The target is a BolA family transcriptional regulator from Alphaproteobacteria.

Target sequence: MTEHKSHLSRAERIETQLRERFSPVHFVLTDQSASHAGHAGARAGGETHYHLAMQAAAFEGLSRVARQRLVYDTLREEFDTGLHALTLDLKPAAGV

Starting antibody Fv, numbered sequentially along each chain: VH: QVQLQESGPGLVKPSETLSLTCTVSGFSVSSYDLSWIRQPPGKGLEWIGYIDIDGDTYFHSPLKSRVTISVDTSKNQFSLKLSSVTAADTAVYYCAKDLELKIIEGELLGSGLYWGQGTLVTVSS VL: DIQMTQSPSSLSASVGDRVTITCRASENIYDFLAWYQQKQGKAPKLLLYAADNLEDGVPSRFSGSGSGTDYTLTISSLQPEDFATYFCQHEYKTPLTFGQGTKLEIK

In silico complex, binder last:
């Protein structure tokens, strides 16, 4: 049986994984691959460079380094398969 | 090359406000988390707090009601104010830059502090 | 708040000795631990970050290990210039507290 996820774009896989892990109250993922097309890390077909803005309760109390590590750990498979760069804007959820 | 330099009065009277400025070069204050740490003479390091790149501040709880950390991007400086000082606030004060953690090419960039030289502030009549 | 407890508070050792300093966190800090060396009258200097990553320019006789709540700094062959006070710090949750320090004296 073909895996349903095998037909998703990288952006769709990233969003699915992060929504499952963090249930964010704010999520914006921007594909920046076209602006990096000449770089050593660029690949044919793109899907290599992203910016993520996300707000989630799981970040409450965490240092910036800790928040970033949680996202990195969640997306390890994407980094193993061609995600080259991910810049992060990670905030705790607003209010309670 | 990255440099941080603390400046301000070396002597502050009890009940007054301790005010220090950290002038940085080699990086922008808007691009990193920026910390203040102090060390009473002959004693250990006490984290005072930091200001993150979004301008949110976080403080050691016992100091929270007396401490302000702020950034002046036009001067590439950040500052510490500690109100209502006593002799217990006598210490060497350090400013510090945190390393930005990025995920590039599957590698986790390091963390830790890069410190200024420190400045002694004495609280005495 | 996360409490960081260093052991020992002080120790004396001879040049060439293997030295270990431990740092225990009151809860899991997930390797968000840095080690600093402070020579008398100087600012602290970063030795290791993320528990076991050696900072550029730091001699390879320094190493870090551990996970969870228990972390260790090791100096494999003590040199005269290693006379200093050593601090751990966690960077997991605010406040980003330091251990109380370990003063290393050369016999």
């Amino acid at each position: 049986m073909t895996e349903h996820k095998s037909h998703l774009s990288r952006a769709e896989r990233i969003e699915t994984q992060l929504r499952e892990r963090f249930s964010p109250v704010h999520f914006v993922l921007t594909d920046q691959s076209a602006s990096h097309a000449g770089h050593a890390g660029a690949r044919a077909g793109g899907e290599t460079h992203y910016h993520l803005a996300m707000q989630a309760a799981a970040f409450e109390g965490l240092s910036r380094v800790a928040r970033q590590r949680l996202v990195y750990d969640t997306l390890r498979e994407e980094f193993d398969t061609g995600l080259h760069a991910l810049t992060l804007d990670l905030k705790p959820a607003a209010g309670v | 090359q990255v440099q941080l330099q603390e400046s301000g009065p070396g002597l502050v009277k009890p009940s007054e406000t301790l005010s220090l400025t950290c002038t940085v070069s080699g990086f922008s204050v808007s691009s990193y988390d920026l910390s203040w740490i102090r060390q009473p003479p002959g004693k250990g390091l006490e984290w005072i707090g930091y200001i993150d790149i979004d301008g949110d501040t976080y403080f050691h709880s016992p100091l929270k009601s007396r401490v302000t950390i702020s950034v002046d991007t036009s001067k590439n400086q950040f500052s510490l104010k500690l109100s209502s000082v006593t002799a217990a606030d006598t210490a060497v004060y350090y400013c510090a830059k945190d390393l930005e953690l990025k995920i590039i090419e599957g590698e986790l960039l390091g963390s830790g502090l890069y410190w200024g030289q420190g400045t002694l502030v004495t609280v005495s009549s | 708040d996360i409490q960081m407890t260093q052991s020992p508070s002080s120790l004396s050792a001879s040049v060439g000795d293997r030295v270990t300093i431990t740092c225990r966190a009151s809860e899991n800090i997930y390797d968000f631990l840095a080690w600093y060396q402070q020579k008398q009258g100087k600012a602290p200097k970063l030795l290791l970050y993320a528990a076991d990553n050696l900072e550029d320019g730091v001699p390879s006789r320094f190493s870090g290990s551990g996970s969870g709540t228990d972390y260790t700094l090791t100096i494999s062959s003590l040199q005269p210039e290693d006379f200093a006070t050593y601090f751990c710090q966690h960077e997991y949750k605010t406040p980003l507290t330091f251990g109380q320090g370990t003063k290393l004296e050369i016999k």

Every structure and every change in binding we discuss is computed, not measured.

## Candidate 1

We first assess target binding for H:Asp33Gly, and the variant is predicted to bind less strongly than the starting design, our incumbent. H: and L: mark the binder's heavy and light chains; target residues carry no prefix. This CDR-H1 aspartate lies against the target's Arg64 and forms a salt bridge with it. Glycine offers neither charge nor side chain, which probably explains why the variant cannot be placed reliably on the target. We keep the aspartate.

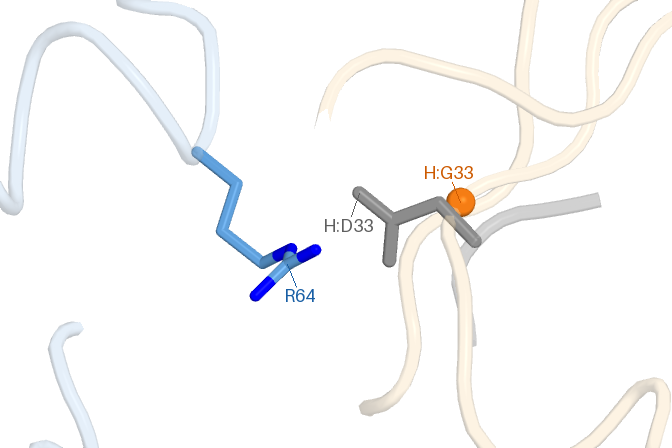
H:Asp33Gly beside Arg64, with the old side chain gray, the new residue orange and the target blue, as in all the close-ups. These views use one predicted model apiece and draw its polar contacts as dashes; the text goes by what most predictions agree on, which may be fewer bonds.

## Candidate 2

Benchmarked against the incumbent, H:Gly106Arg ranks about equally for predicted binding. The CDR-H3 glycine only grazes Tyr72 and Phe79, whereas arginine rests on Phe79 and Asp80 and makes a salt bridge to the latter. Perhaps the cost of desolvating and ordering a long, charged side chain cancels the benefit. The incumbent stands.

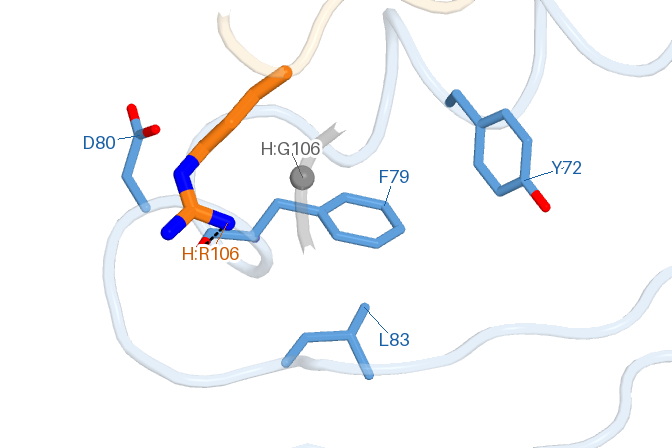
H:Gly106Arg with the target's Tyr72, Phe79, Asp80 and Leu83.

## Candidate 3

Within the binder, H:Tyr50Met decreases the predicted affinity. This CDR-H2 tyrosine makes only glancing contact with Ser63 and Arg64, yet with methionine no convincing complex emerges. Such light contacts hardly explain the loss, though the rigid ring may help shape the surrounding site. Tyrosine stays.

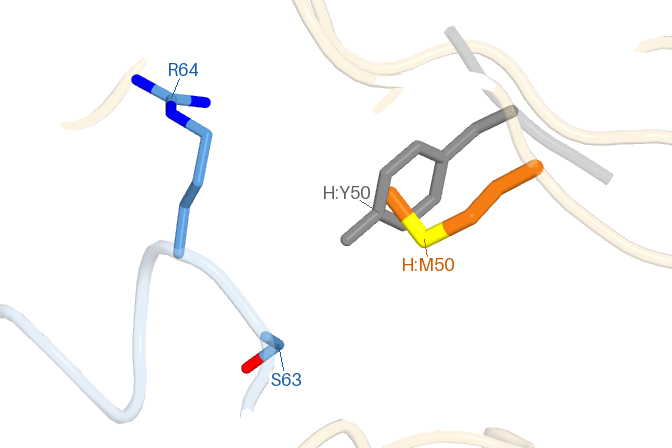
H:Tyr50Met near the target's Ser63 and Arg64.

## Candidate 4

Here we examine H:Ile104Asn, L:Phe32Asp and L:Tyr92Gln together, and modelled binding is diminished. In the incumbent, H:Ile104 in CDR-H3 has no lasting contact with the target. L:Phe32 in CDR-L1 covers Val65, Ala66 and Arg69, while L:Tyr92 in CDR-L3 sits against Leu62 and Ala66 and hydrogen-bonds to Ser63 through its backbone.

The variant's placement is uncertain. Putting polar groups against a largely nonpolar patch is a plausible cause, but we cannot single out one substitution. None is kept.

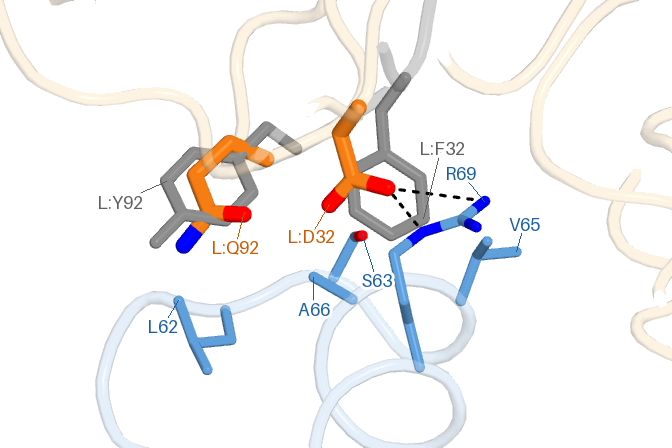
L:Tyr92Gln and L:Phe32Asp with the target's Leu62, Ser63, Val65, Ala66 and Arg69.

## Candidate 5

Now the mutant L:Phe32Leu; predicted target binding is enhanced. Leucine meets the same stretch of helix as phenylalanine, at Val65, Ala66 and Arg69, so this contact does not seem to need a ring. Elsewhere, H:Tyr58 loses its hydrogen bond to Arg67. The contacts give no clear reason for the gain, although a smaller hydrophobic side chain may fit more comfortably. This becomes the incumbent.

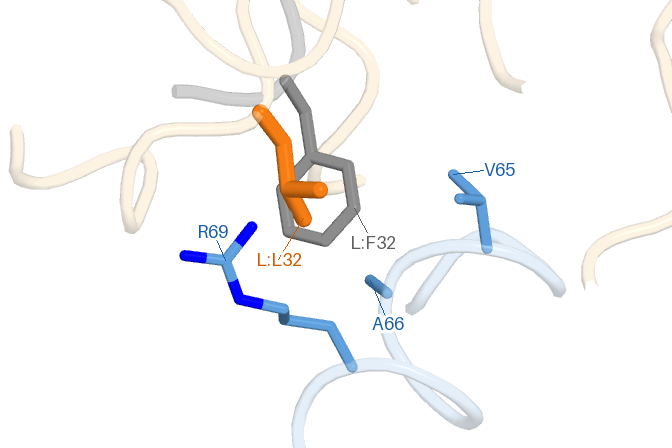
L:Phe32Leu against the target's Val65, Ala66 and Arg69.

## Candidate 6

Introducing L:Lys93Asp sharply decreases the computed affinity. The CDR-L3 lysine leans on Leu62, and with aspartate the binder finds no well-defined position. Remember that lysine has a long hydrocarbon stem as well as a charge. Aspartate shortens that stem and brings negative charge near the target's Glu60, and either could be responsible. We retain lysine.

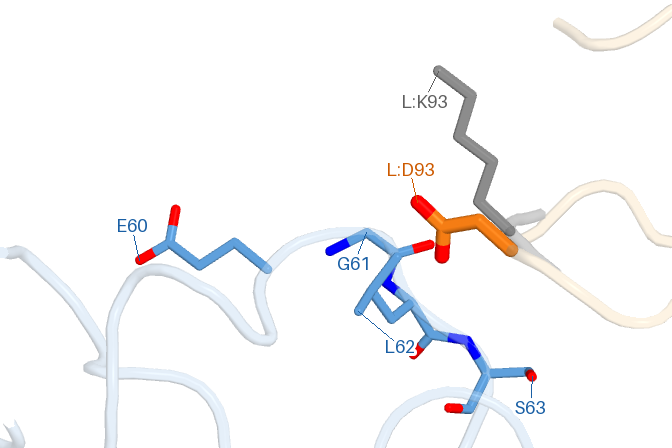
L:Lys93Asp, laid onto the earlier design's pose, with the target's Glu60, Gly61, Leu62 and Ser63.

## Candidate 7

When we assess L:Tyr92Arg, the variant is predicted to bind far less strongly than the incumbent. Tyrosine lies over Leu62 and Ala66 while its backbone pairs with Ser63; with arginine, we have no trustworthy arrangement to inspect. A flexible cation probably suits this nonpolar spot poorly, especially beside an arginine-rich helix. The substitution is dropped.

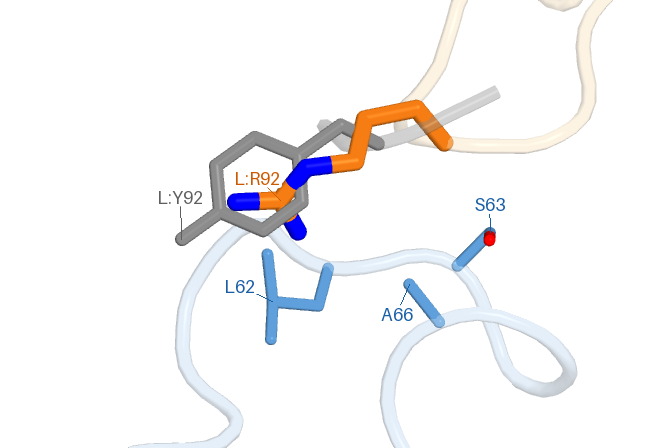
L:Tyr92Arg with the target's Leu62, Ser63 and Ala66.

## Candidate 8

Set against the incumbent, H:Tyr58Asn ranks about level for predicted binding. At this stage the CDR-H2 tyrosine merely brushes Arg67, and the shorter asparagine makes no persistent contact. There is apparently little to lose here, and the incumbent is unchanged.

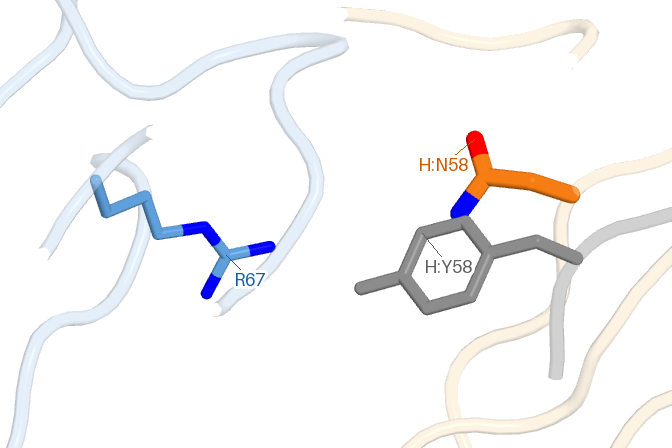
H:Tyr58Asn near the target's Arg67.

## Candidate 9

Within the light chain, L:Tyr92Phe increases the predicted affinity. Only the hydroxyl goes: the ring still covers Leu62 and Ala66, and the backbone still hydrogen-bonds to Ser63. Over in CDR-H3, H:Leu101 loses a backbone hydrogen bond to Gln68. Nothing in these contacts accounts for the improvement, but we carry phenylalanine forward in the new incumbent.

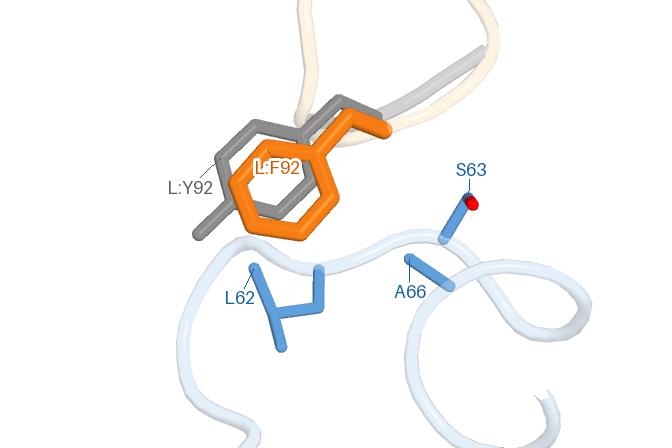
L:Tyr92Phe against the target's Leu62, Ser63 and Ala66.

## Candidate 10

Next we examine L:Tyr30Ile, and computed binding is enhanced. This CDR-L1 tyrosine contacts Leu70 and hydrogen-bonds to Arg69 through its backbone. Isoleucine nestles against both Arg69 and Leu70, although the hydrogen bond is not seen in this model. A compact, branched side chain may better match the surface formed by the leucine and the arginine's stem. This candidate takes over as incumbent.

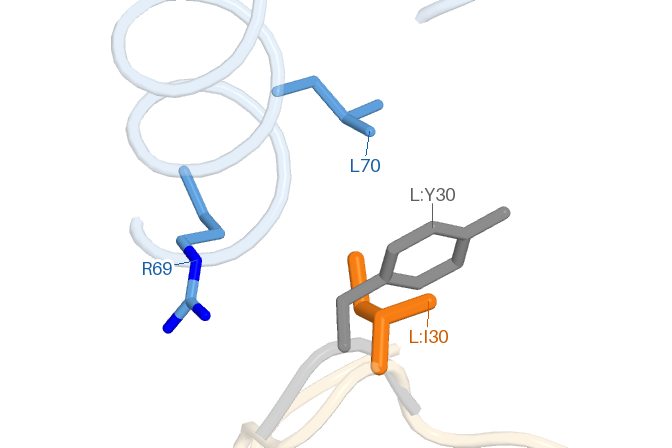
L:Tyr30Ile beside the target's Arg69 and Leu70.

## Candidate 11

This mutant combines H:Ile104Ser, H:Glu105Asp and L:Thr94Ile; predicted binding is enhanced. In CDR-H3, position 104 skims His84 before and after. H:Glu105 rests against His84 and hydrogen-bonds to it through backbone and side chain, whereas the shorter aspartate only grazes Phe79 and His84. In CDR-L3, a faint contact between position 94 and Gly61 becomes a hydrogen bond between backbones.

Elsewhere, H:Tyr50 gains a hydrogen bond to the backbone of Arg64, H:Tyr58 regains its bond to Arg67, and H:Asp54 comes near the like-charged Asp89. Loosening the hold on His84 may let the other loops settle, but no substitution can take individual credit. All three pass into the new incumbent.

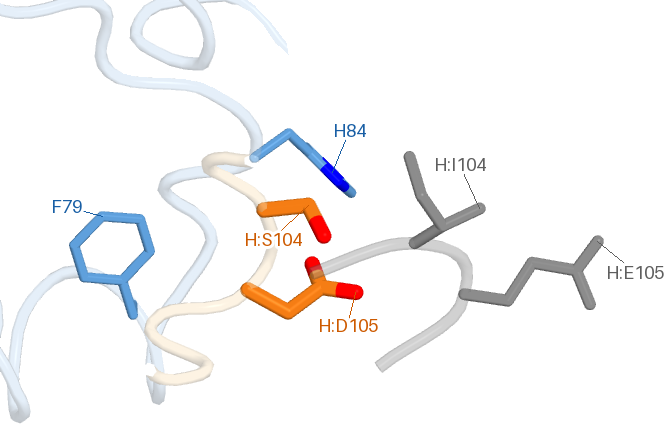
H:Glu105Asp and H:Ile104Ser with the target's Phe79 and His84, the old binder laid onto the new pose.

## Candidate 12

We assess the reversal, L:Phe92Tyr, and the variant is expected to bind about as strongly as the incumbent. The contacts with Leu62, Ser63 and Ala66 persist, and H:Leu101 picks up packing against Gln68. So phenylalanine's earlier advantage seems to depend on the surrounding design, with either ring serving here. Phenylalanine remains.

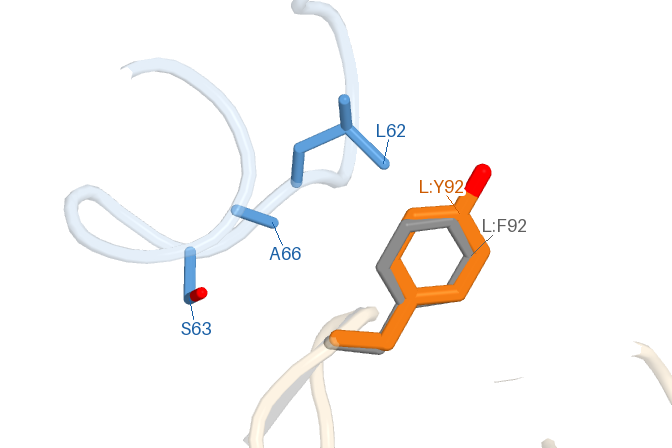
L:Phe92Tyr with the target's Leu62, Ser63 and Ala66.

## Candidate 13

Benchmarked against the incumbent, H:Asp105Thr ranks about equally for modelled binding. Aspartate lies just within reach of Phe79 and His84, and threonine has no consistent partner on the target. The negative charge appears to contribute little, and we keep the incumbent.

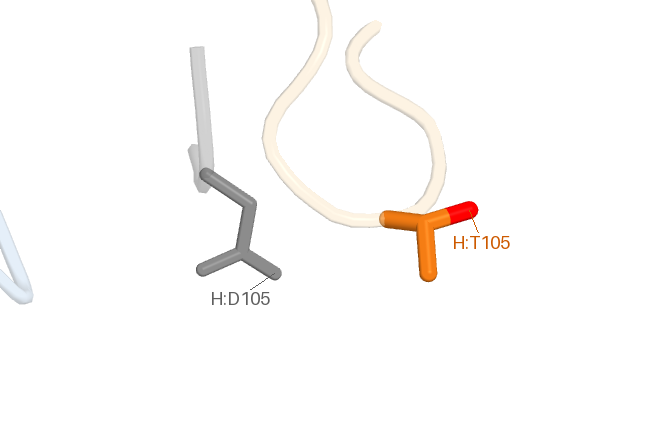
H:Asp105Thr, the old binder laid onto the new pose, with no target residue close enough to draw.

## Candidate 14

Within the heavy chain, H:Asp56Asn, H:Ile103Met and H:Gly110Tyr together leave predicted affinity essentially unaltered. In CDR-H2, the neutral asparagine gives up the aspartate's salt bridge to Lys91. In CDR-H3, methionine keeps isoleucine's packing against Tyr72, adds a backbone hydrogen bond to it, and extends to Phe79, His84 and Ala85. The new tyrosine meets Val65, where glycine had no regular contact.

The binder also shifts on the target. H:Asp33 gains packing against Arg64, as does H:Leu99 against Val65, and H:Leu101 trades its Val65 contact for a backbone hydrogen bond to Gln68. H:Tyr50 and H:Tyr58 lose their hydrogen bonds. Gains and losses plausibly cancel, and none of these substitutions goes forward.

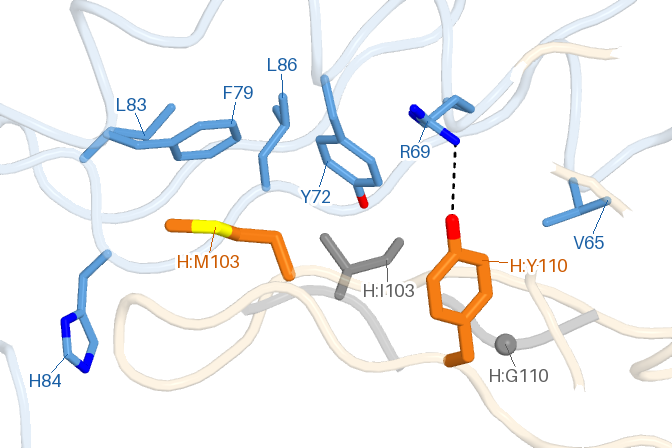
H:Ile103Met and H:Gly110Tyr among the target's Val65, Arg69, Tyr72, Phe79, Leu83, His84 and Leu86.

## Candidate 15

Here we examine H:Asp105Asn, and predicted binding is essentially unaffected. Asparagine keeps roughly the aspartate's shape without its charge, and the faint contacts with Phe79 and His84 fade. As with threonine, the result suggests that this position now carries little of the interface. Aspartate stays.

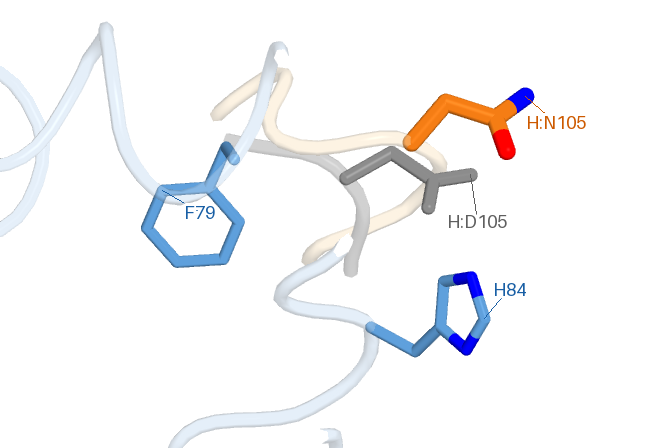
H:Asp105Asn near the target's Phe79 and His84.

## Candidate 16

Now the mutant H:Asp33Arg; computed binding is greatly diminished. The salt bridge to Arg64 disappears, and the new arginine scarcely reaches Ser63 and Arg64. The hydrogen bonds from H:Tyr50 and H:Tyr58 also go, and H:Asp54 is no longer close to Asp89. Together with the glycine result, this suggests that the charge pair matters, and that facing Arg64 with another cation adds repulsion to its loss. The incumbent holds.

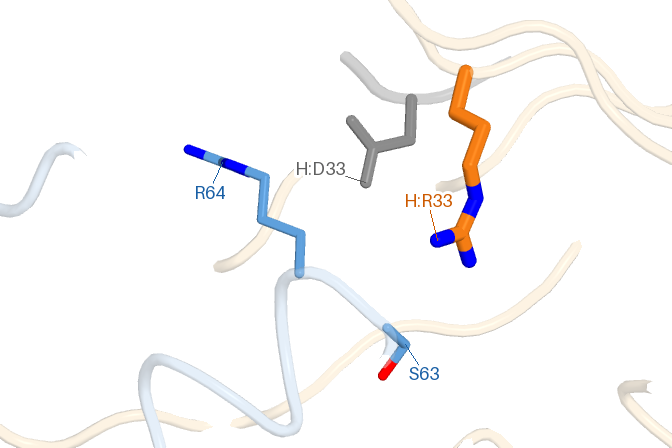
H:Asp33Arg beside the target's Ser63 and Arg64.

## Candidate 17

Introducing H:Asp98Asn leaves the predicted affinity about where it is. Neither residue at this CDR-H3 position engages the target steadily, which probably explains why the charge is dispensable. L:Leu32 gains packing against Arg69 without evident benefit, and the substitution is not adopted.

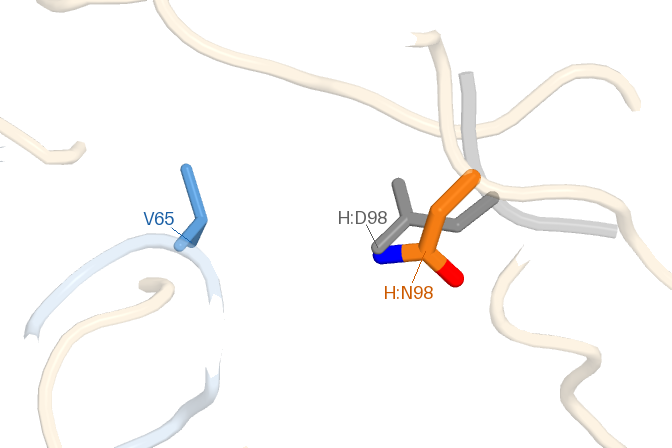
H:Asp98Asn with the target's Val65.

## Candidate 18

Making H:Tyr58Arg, H:Ser104Lys and H:Gly106Asn together leaves the modelled affinity roughly unchanged. Position 58 exchanges its hydrogen bond to Arg67 for a slight touch on Pro92, and position 104 loses its marginal contact with His84. At 106, asparagine settles against Phe79, where glycine only skims Arg76 and Phe79. Elsewhere, H:Tyr50 loses its bond to the Arg64 backbone, and L:Ile30 its packing against Arg69. The new contact may offset the losses, or all may be minor. We keep the incumbent.

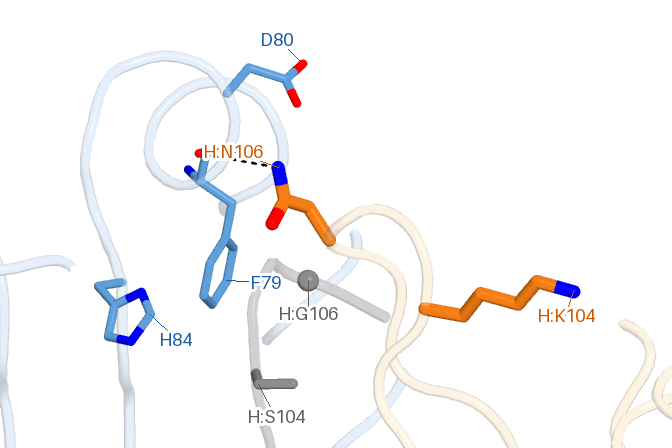
H:Gly106Asn and H:Ser104Lys with the target's Phe79, Asp80 and His84.

## What the predictions favor

The best design overall is candidate 11, which carries L:Tyr30Ile, L:Phe32Leu, L:Tyr92Phe, L:Thr94Ile, H:Ile104Ser and H:Glu105Asp. It is predicted to bind far better than the starting design, and its interface is modelled with confidence.

Final sequence: VH: QVQLQESGPGLVKPSETLSLTCTVSGFSVSSYDLSWIRQPPGKGLEWIGYIDIDGDTYFHSPLKSRVTISVDTSKNQFSLKLSSVTAADTAVYYCAKDLELKISDGELLGSGLYWGQGTLVTVSS VL: DIQMTQSPSSLSASVGDRVTITCRASENIIDLLAWYQQKQGKAPKLLLYAADNLEDGVPSRFSGSGSGTDYTLTISSLQPEDFATYFCQHEFKIPLTFGQGTKLEIK

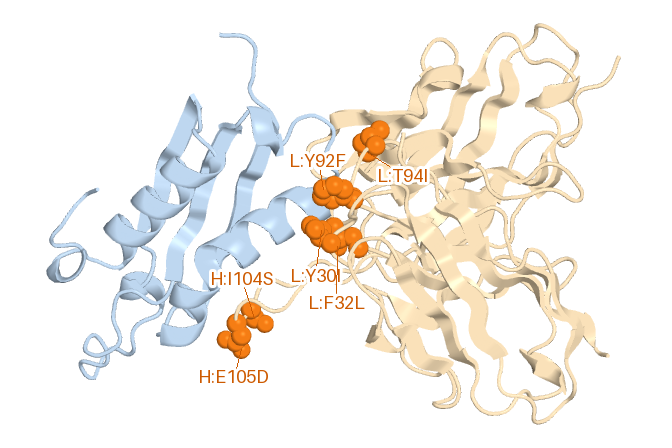
The whole final complex, with the target pale blue, the binder pale orange and the side chains that differ from the start as orange spheres.

So what does this target want? First, the predictions favor nonpolar side chains over Leu62, Val65, Ala66 and Leu70: isoleucine at L:30, leucine at L:32, and an aromatic ring at L:92. Alongside them, L:Lys93 rests on Leu62, and the CDR-L3 backbone hydrogen-bonds to Gly61 and Ser63.

Second, they favor acidic partners for the target's basic residues, most clearly H:Asp33 for Arg64, with tyrosine retained nearby at H:50. The final model also pairs L:Asp31 with Arg69, and H:Asp54 and H:Asp56 with Lys91. Hydrophobic support comes from H:Ile53 on Arg64, H:Leu101 on Val65, H:Ile103 on Tyr72 and H:Leu108 on Arg69. No candidate isolates these further pairs and packing contacts, so their individual worth is less certain.

There appears to be latitude at H:58, H:98 and H:104 to H:106, where even an added salt bridge brings no predicted gain. What the predictions advise against is removing or reversing the charge at H:33, replacing H:Tyr50 with methionine, and putting arginine at L:92 or aspartate at L:93. More tentatively, they also disfavor making L:32 and L:92 polar together.